# Mutational analysis of a minibinder against an Xcc1710-like protein

The target was an Xcc1710-like domain-containing protein from Pseudomonadota, and the sequence used may represent a single domain of it. Its site combined a strand edge available for backbone pairing with a largely nonpolar surface of helices and strands, bordered by charged side chains.

Target sequence: MKLNLEQNPNLNLFTGYAADHVMVNKVRHEGNLIVTSERVLVWAAAGFDDLAADDFVALRELAPEVVLLGTGSRLRFPSPRVLRPLIDAGIGYEVMDLAAACRTYNILATEGRAVAAALIFDAP

Starting minibinder, 79 residues: GEVEIDPYDSSESSRKLAALLLKKVKVRSLEELEGVIADIRALLREAGGAGEKAFMSDPFTRHFKSNLPGAPDRWAAAQ

Modelled complex:
Amino acid sequence: MKLNLEQNPNLNLFTGYAADHVMVNKVRHEGNLIVTSERVLVWAAAGFDDLAADDFVALRELAPEVVLLGTGSRLRFPSPRVLRPLIDAGIGYEVMDLAAACRTYNILATEGRAVAAALIFDAP
Amino acid sequence: GEVEIDPYDSSESSRKLAALLLKKVKVRSLEELEGVIADIRALLREAGGAGEKAFMSDPFTRHFKSNLPGAPDRWAAAQ
């Protein structure tokens, strides 16, 4: 029987996702959030249609190598105008649906890369 | 509902895609960008093509391309 690997205690990794939450190290987190290897933060973004440049200031302050913007159950592309804080700081981003964001994040995080996942869920 | 993920279980193609995405954000020239985009497209095409169409629809990819040295201005920088 294969052992279930719980987690590296110093590394946040996604262990599941659903329409309205993700599991980070088997702990349920609801609502829009930012995940890095060291932190899980409530993301004050109100929703995809309400994204504004100010919502990306926290991500700029984290200064990751790349931001993975998870747009929920469907891939949706924000205007580059709202992404200006990342663009001006030279921080790259990639837009993905939730499933892809969780899996891509896990790959990059387990390789020791400074990745941030910024997740917007579908409205309840 | 909930989909369970083993965070350490990844395919070779998924690892290649993640590496190419990091390479894309670090390119310094239009020629490098076009090479990385071609590699990503090829990888996504092998996966059935739907991901390739979504990847090529990203307006940021066009914006980023237009801001590299030597590229025609097709997309104004974000405000």

Nothing was measured in the laboratory: every structure was predicted, and every effect was judged from the computed interface.

In the starting model, binder Val3 and Ile5 formed backbone hydrogen bonds with target Tyr17 and Thr15. Helix 1 of the binder laid Ala18 and Leu22 on a patch formed by target Val66, Ile107 and Leu108, while helix 4 reached target Phe77, Pro80 and Tyr93. Each step mutated the parent, meaning the best design up to that point, and was compared with it.

## 1. Leu22→Glu + Asp58→Phe

Leu22→Glu + Asp58→Phe underperformed the parent in silico by a wide margin. Binder Leu22 had rested against target Val66, Leu108 and Arg113, and the loop residue Asp58 against target Phe77. The variant could not be placed reliably, so its contacts were unknown. Burying a carboxylate beside two aliphatic side chains was a plausible cause, although the phenylalanine may have contributed.

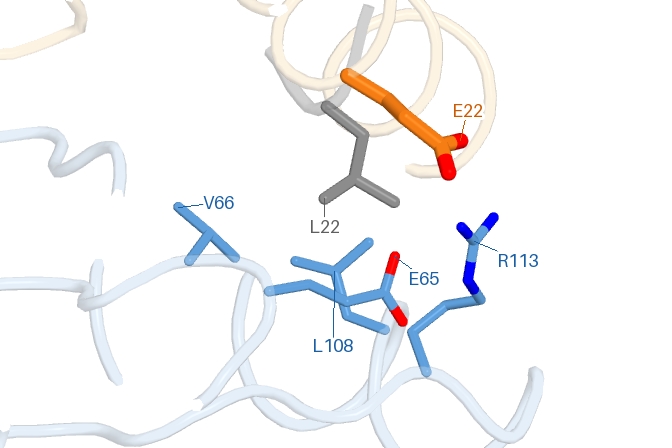
Leu22→Glu laid onto the parent's pose, with the old side chain gray, the new one orange and target Glu65, Val66, Leu108 and Arg113 blue. The close-ups each come from a single predicted structure, whose polar contacts are dashed; some don't hold up in repeat predictions, and the text doesn't count them.

## 2. Leu21→Pro + Leu22→Met

With Leu21→Pro + Leu22→Met, the design severely underperformed in silico. Both leucines belonged to helix 1, where Leu21 had touched target Glu94, and no dependable binding mode emerged without them. Proline lacks the amide hydrogen that a helix needs and probably distorted this one. Methionine preserved nonpolar character, but its separate effect was not tested.

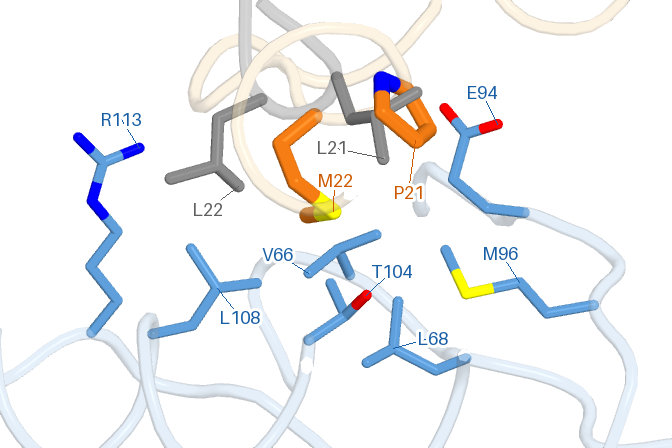
Leu21→Pro + Leu22→Met near target Val66, Glu94, Leu108 and Arg113.

## 3. Asp58→Ile + His63→Tyr

Asp58→Ile + His63→Tyr roughly matched the parent in silico and was not retained. The aspartate had lain near the like charge of target Glu94, whereas the isoleucine met target Met96 and Ala100 in a shifted pose. Binder Phe55 gained target Thr104, but binder Phe60 lost target Tyr93, so gains and losses may have cancelled. Position 63 made no consistent contact in either form.

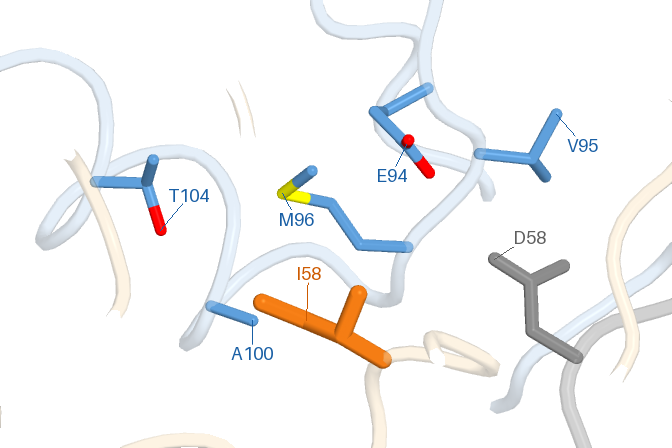
Asp58→Ile near target Glu94, Met96 and Ala100, with the parent laid onto the new pose.

## 4. Pro7→Met + Pro59→Met

The pair Pro7→Met + Pro59→Met underperformed heavily in silico. Binder Pro7, in the N-terminal loop, had nestled among target Leu13, Thr15 and Asn106, and binder Pro59 had met target Phe77 from the start of helix 4. The variant's placement was uncertain. Proline restricts the backbone, so flexible methionines may have loosened either segment.

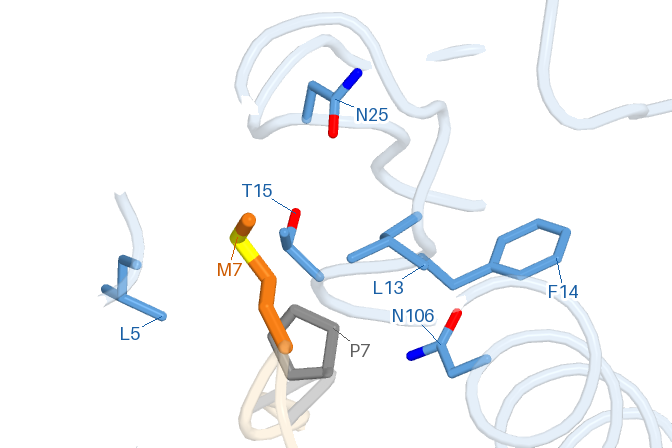
Pro7→Met beside target Leu13, Phe14, Thr15 and Asn106.

## 5. Gly1→Leu + Ala78→Val

Gly1→Leu + Ala78→Val made little difference in silico, and the parent was kept. Binder residue 1 only grazed target Tyr17 and Ala18 before and after, while residue 78 lost a marginal contact with target Pro80. The added nonpolar bulk apparently found little to cover at the chain ends.

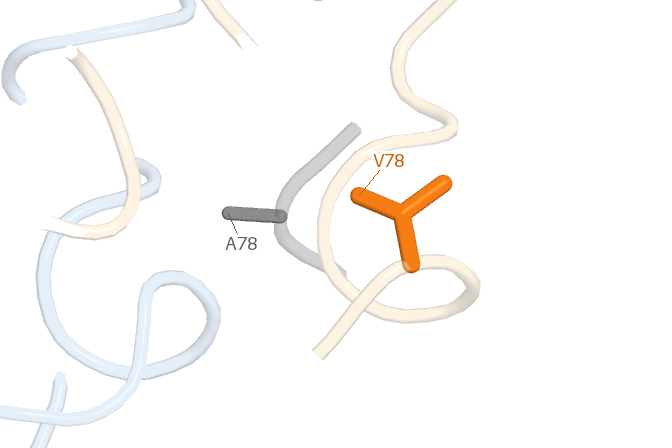
Ala78→Val, with the parent laid onto the new pose and no target residue close enough to draw.

## 6. Phe60→Leu + Phe64→Met

The design carrying Phe60→Leu + Phe64→Met was level with the parent in silico and was set aside. In helix 4, Phe60 had touched target Tyr93; leucine kept that contact and added target Pro80 and Leu83. Binder His63 also reached target Pro80, while position 64 stayed out of steady contact. The contacts did not explain why this broader packing brought no benefit.

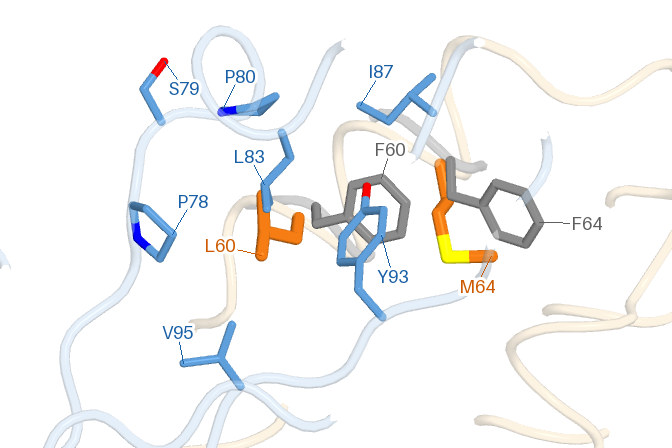
Phe60→Leu + Phe64→Met with target Pro80, Leu83, Ile87 and Tyr93.

## 7. Phe64→Met + Ser66→Ala

Phe64→Met + Ser66→Ala neither outperformed nor underperformed in silico, leaving the parent in place. These helix 4 positions lacked stable target contacts before and after mutation. Elsewhere, binder Phe60 gained target Gly92 and binder His63 gained target Ile87, without evident advantage.

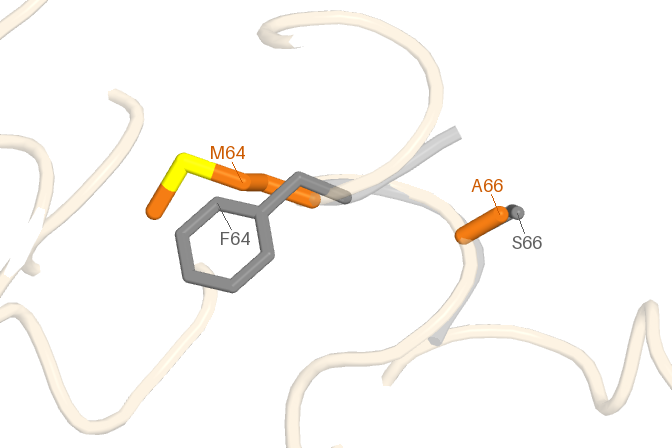
Phe64→Met + Ser66→Ala, with no target residue near enough to show.

## 8. Phe60→Gly + His63→Ile

In silico, Phe60→Gly + His63→Ile performed about as well as the parent, which was retained. Neither new residue held a contact. The binder shifted, its Asp58 and Pro59 leaving target Phe77 as its Lys65 took their place, and its Asn67 hydrogen-bonded to the backbone of target Ile91. Tolerance of so large a loss of side chain suggested that helix 4 was only loosely anchored in this parent.

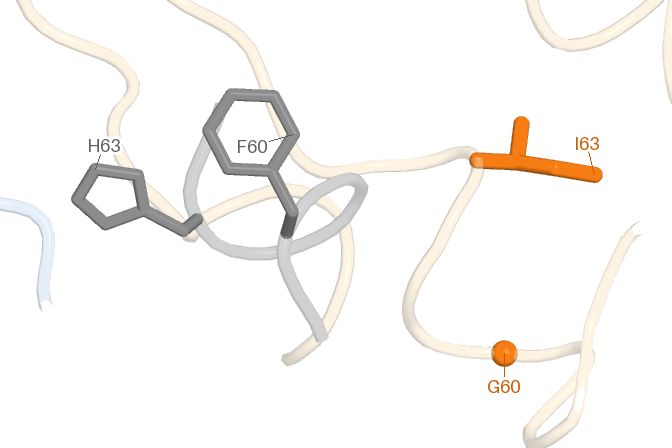
Phe60→Gly + His63→Ile, with the parent laid onto the new pose and no target residue within drawing range.

## 9. Glu2→Met + Ala18→Glu

Glu2→Met + Ala18→Glu greatly underperformed in silico. Binder Glu2 had hydrogen-bonded to target His21 and touched target Met23, while binder Ala18 had fitted against target Ile107 and Leu108. No reliable complex was predicted. A larger, charged side chain probably suited that nonpolar spot poorly, although losing the hydrogen bond could also have mattered.

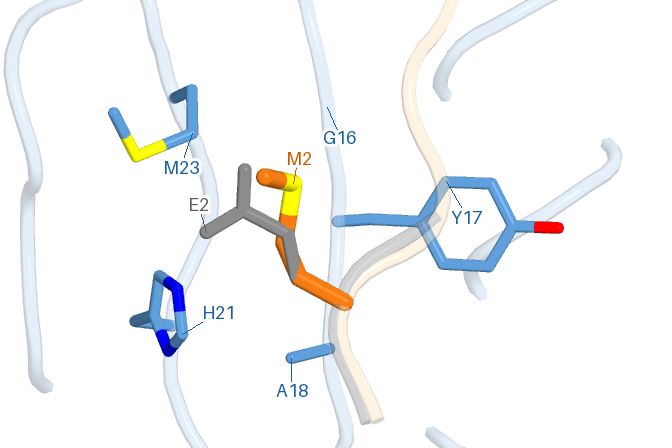
Glu2→Met near target Tyr17, His21 and Met23.

## 10. Arg15→Gly + Phe60→Arg

After Arg15→Gly + Phe60→Arg, the binder underperformed sharply in silico. Its Arg15 had leaned on target Ile107 and its Phe60 on target Tyr93, but neither replacement found a lasting partner. The pose moved, separating binder Pro7 from target Asn106 and binder Ala18 from target Leu108. Glycine may have destabilized helix 1, and position 60, which had tolerated leucine and glycine, may have accommodated a positive charge less well.

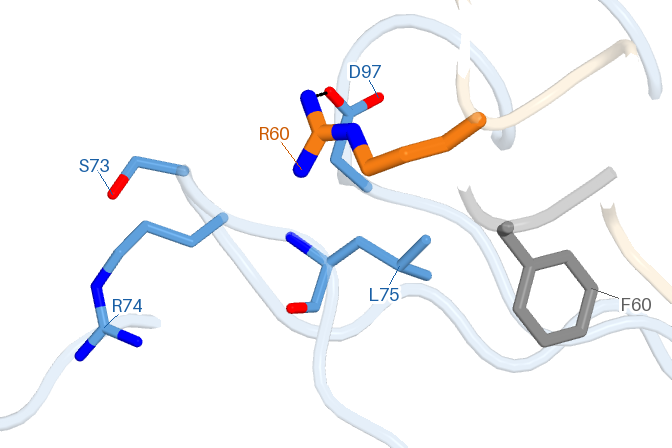
Phe60→Arg near target Ser73, Arg74, Leu75 and Asp97, with the parent laid onto the new pose.

## 11. Ser10→Ile + Lys26→Ala

Ser10→Ile + Lys26→Ala outperformed the parent in silico by a wide margin, and both mutations were carried forward. In the N-terminal loop, serine had touched only target Ile107, whereas isoleucine spanned target Ile107 and Thr110, plausibly covering more of that helix's nonpolar face. In helix 1, Lys26 had formed a salt bridge with target Glu65 while lying near the like charge of target Arg113; alanine did neither. Better packing, relief of repulsion or both could have produced the gain.

The pose also changed. Binder Ile5 gained target Phe14, binder Asp9 made a backbone hydrogen bond to target Arg103, and binder Asp58 left target Phe77 and Glu94. Binder Phe60 now lay on target Met96, Thr104 and Ile107.

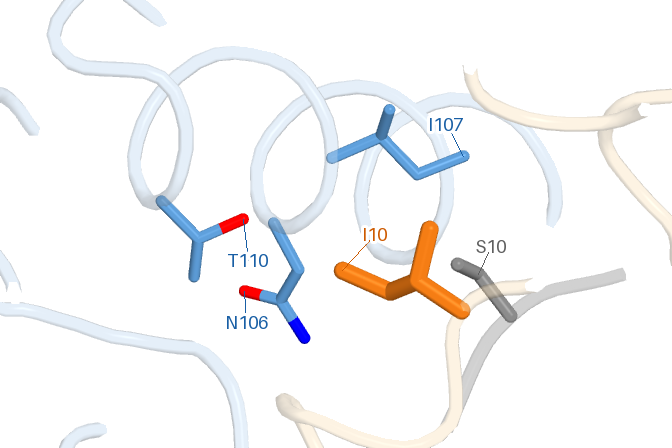
Ser10→Ile beside target Asn106, Ile107 and Thr110.

## 12. Val25→Phe + Pro59→Arg

Against the new parent, Val25→Phe + Pro59→Arg strongly underperformed in silico. Val25 in helix 1 had touched target Val66, Gly92 and Tyr93, and phenylalanine lost the last of these. Binder position 59 exchanged packing against target Ala99 and Arg103 for a salt bridge with target Glu94. As the binder moved, its Ile10 lost target Thr110 and its Leu22 lost target Val66. Either bulky replacement may have displaced packing that the salt bridge could not make up for.

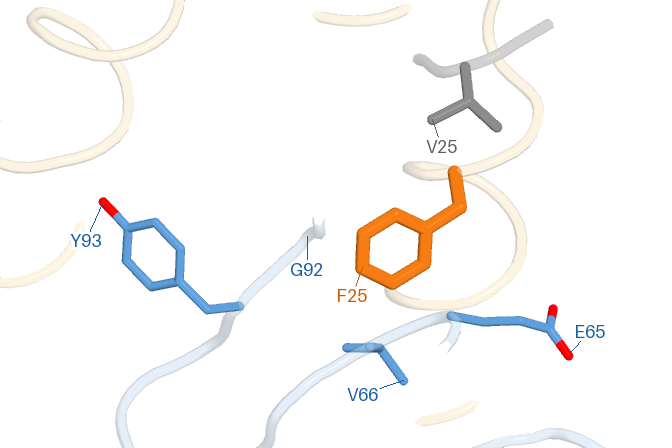
Val25→Phe near target Glu65, Val66, Gly92 and Tyr93, with the parent laid onto the new pose.

## 13. Arg15→Tyr + Phe60→Asn

The combination Arg15→Tyr + Phe60→Asn underperformed by a large margin in silico. Tyrosine engaged target Ile107 and Glu111, which the arginine had only brushed. Asparagine, however, left the phenylalanine's site at target Met96, Thr104 and Ile107 to hydrogen-bond with target Tyr93. Binder Asp58 returned to the vicinity of target Glu94, and binder Ile10 lost target Thr110. A small polar residue perhaps could not hold helix 4 in its newer position, though the tyrosine might also have driven the shift.

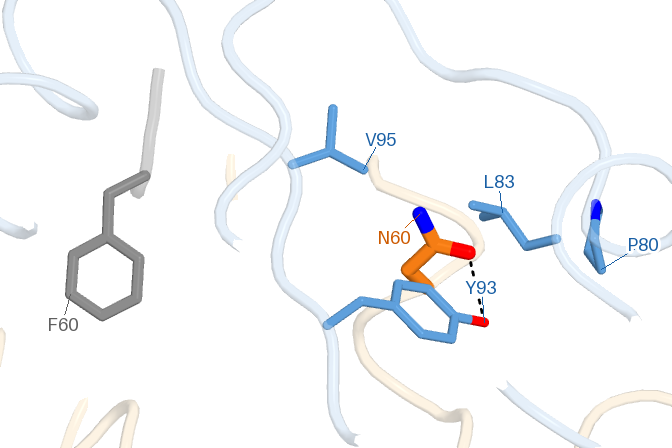
Phe60→Asn near target Pro80, Leu83, Tyr93 and Val95, with the parent laid onto the new pose.

## 14. Ile10→Leu + Ala77→Gln

Ile10→Leu + Ala77→Gln was on a par with the parent in silico and was not adopted. Leucine covered target Ile107 and Thr110 as isoleucine had, suggesting that either aliphatic shape served. In helix 4, Ala77 had touched target Pro80 and made a backbone hydrogen bond to target Arg84, but glutamine merely skimmed them. Binder Tyr8 gained target Leu5.

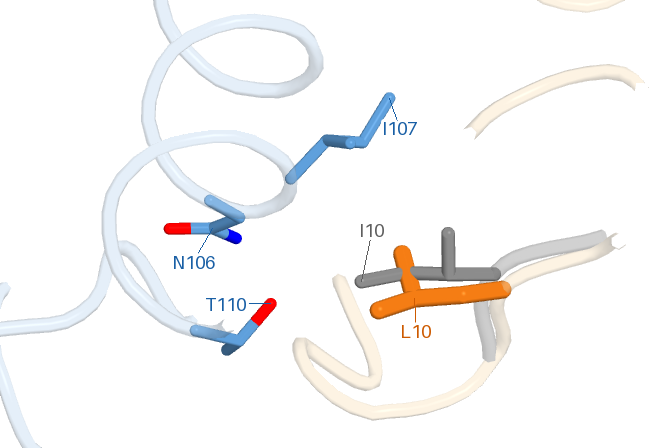
Ile10→Leu beside target Asn106, Ile107 and Thr110.

## 15. Arg28→Lys + Phe64→Met

With Arg28→Lys + Phe64→Met, the design outperformed the parent in silico and replaced it. The binder's loop position 28 had no steady contact, and position 64 only grazed target Glu94 in either form, so direct contacts did not explain the gain. Elsewhere, binder Ala18 regained target Leu108 and binder Pro59 added target Ala100, while binder Val25 lost target Tyr93. An indirect adjustment seemed possible. Phe64→Met had accompanied no improvement in steps 6 and 7, so the lysine or the altered parent may have mattered.

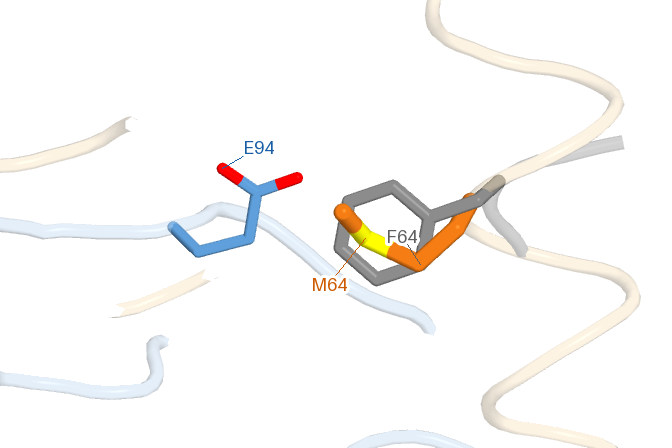
Phe64→Met near target Glu94.

## 16. Gly1→Glu + Leu22→Phe

Gly1→Glu + Leu22→Phe severely underperformed in silico. Binder residue 1 remained at the fringe of target Tyr17 and Ala18. Phenylalanine kept the leucine's partners, target Val66, Leu108 and Arg113, and added target Glu65, but the pose shifted. Binder Ile5, Ile10 and Ala18 lost target Phe14, Thr110 and Leu108, respectively, and binder Asp58 again approached target Glu94. The ring was probably too large to fit without disturbing the wider interface.

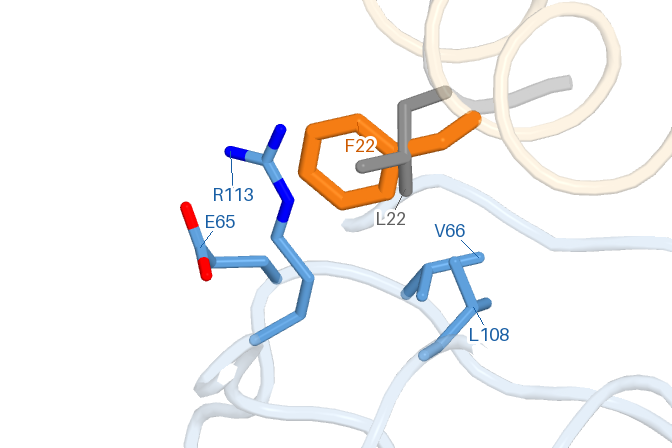
Leu22→Phe among target Glu65, Val66, Leu108 and Arg113.

## The final design and the target's preferences

The best design came from step 15 and carried Ser10→Ile + Lys26→Ala + Arg28→Lys + Phe64→Met. It far outperformed the starting design in silico, and its interface was predicted with confidence.

Final sequence: GEVEIDPYDISESSRKLAALLLKKVAVKSLEELEGVIADIRALLREAGGAGEKAFMSDPFTRHMKSNLPGAPDRWAAAQ

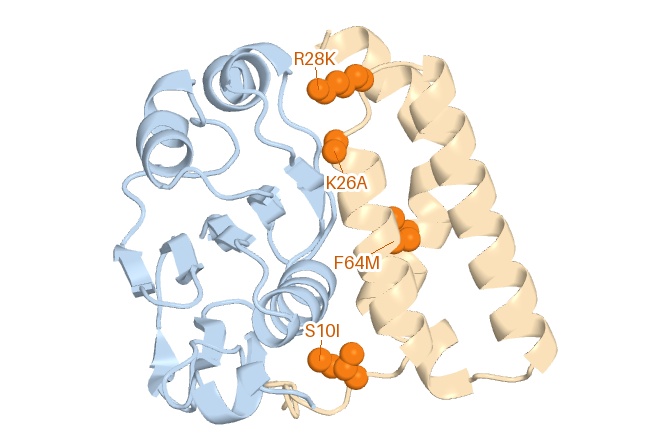
The final complex, with the target pale blue, the binder pale orange and the side chains that differ from the start as orange spheres.

The predictions favored a binder that held this target in three places. At the N-terminus, binder Val3 and Ile5 paired with the target strand, flanked by Glu2, Pro7 and Tyr8, and isoleucine or leucine at position 10 covered target Ile107 and Thr110. In helix 1, the modestly sized nonpolar Ala18, Leu22 and Val25 covered the patch around target Val66 and Leu108, while binder Arg15 and Lys24 formed salt bridges with target Glu111 and Glu94. In helix 4, Pro59, Phe60 and His63 gathered around target Met96, Ala100 and Thr104, and the preceding Asp58 paired with target Arg103, away from the like charge of target Glu94.

Because mutations came in pairs, individual preferences remained inferences. Within that limit, the predictions disfavored acidic residues at binder positions 18 and 22, aromatic bulk at 22 and 25, proline or glycine within helix 1, replacement of the interface prolines, and polar side chains at 60. They favored an aliphatic residue at 10 together with alanine at 26, compact nonpolar side chains on the central patch, and complementary charges around its rim.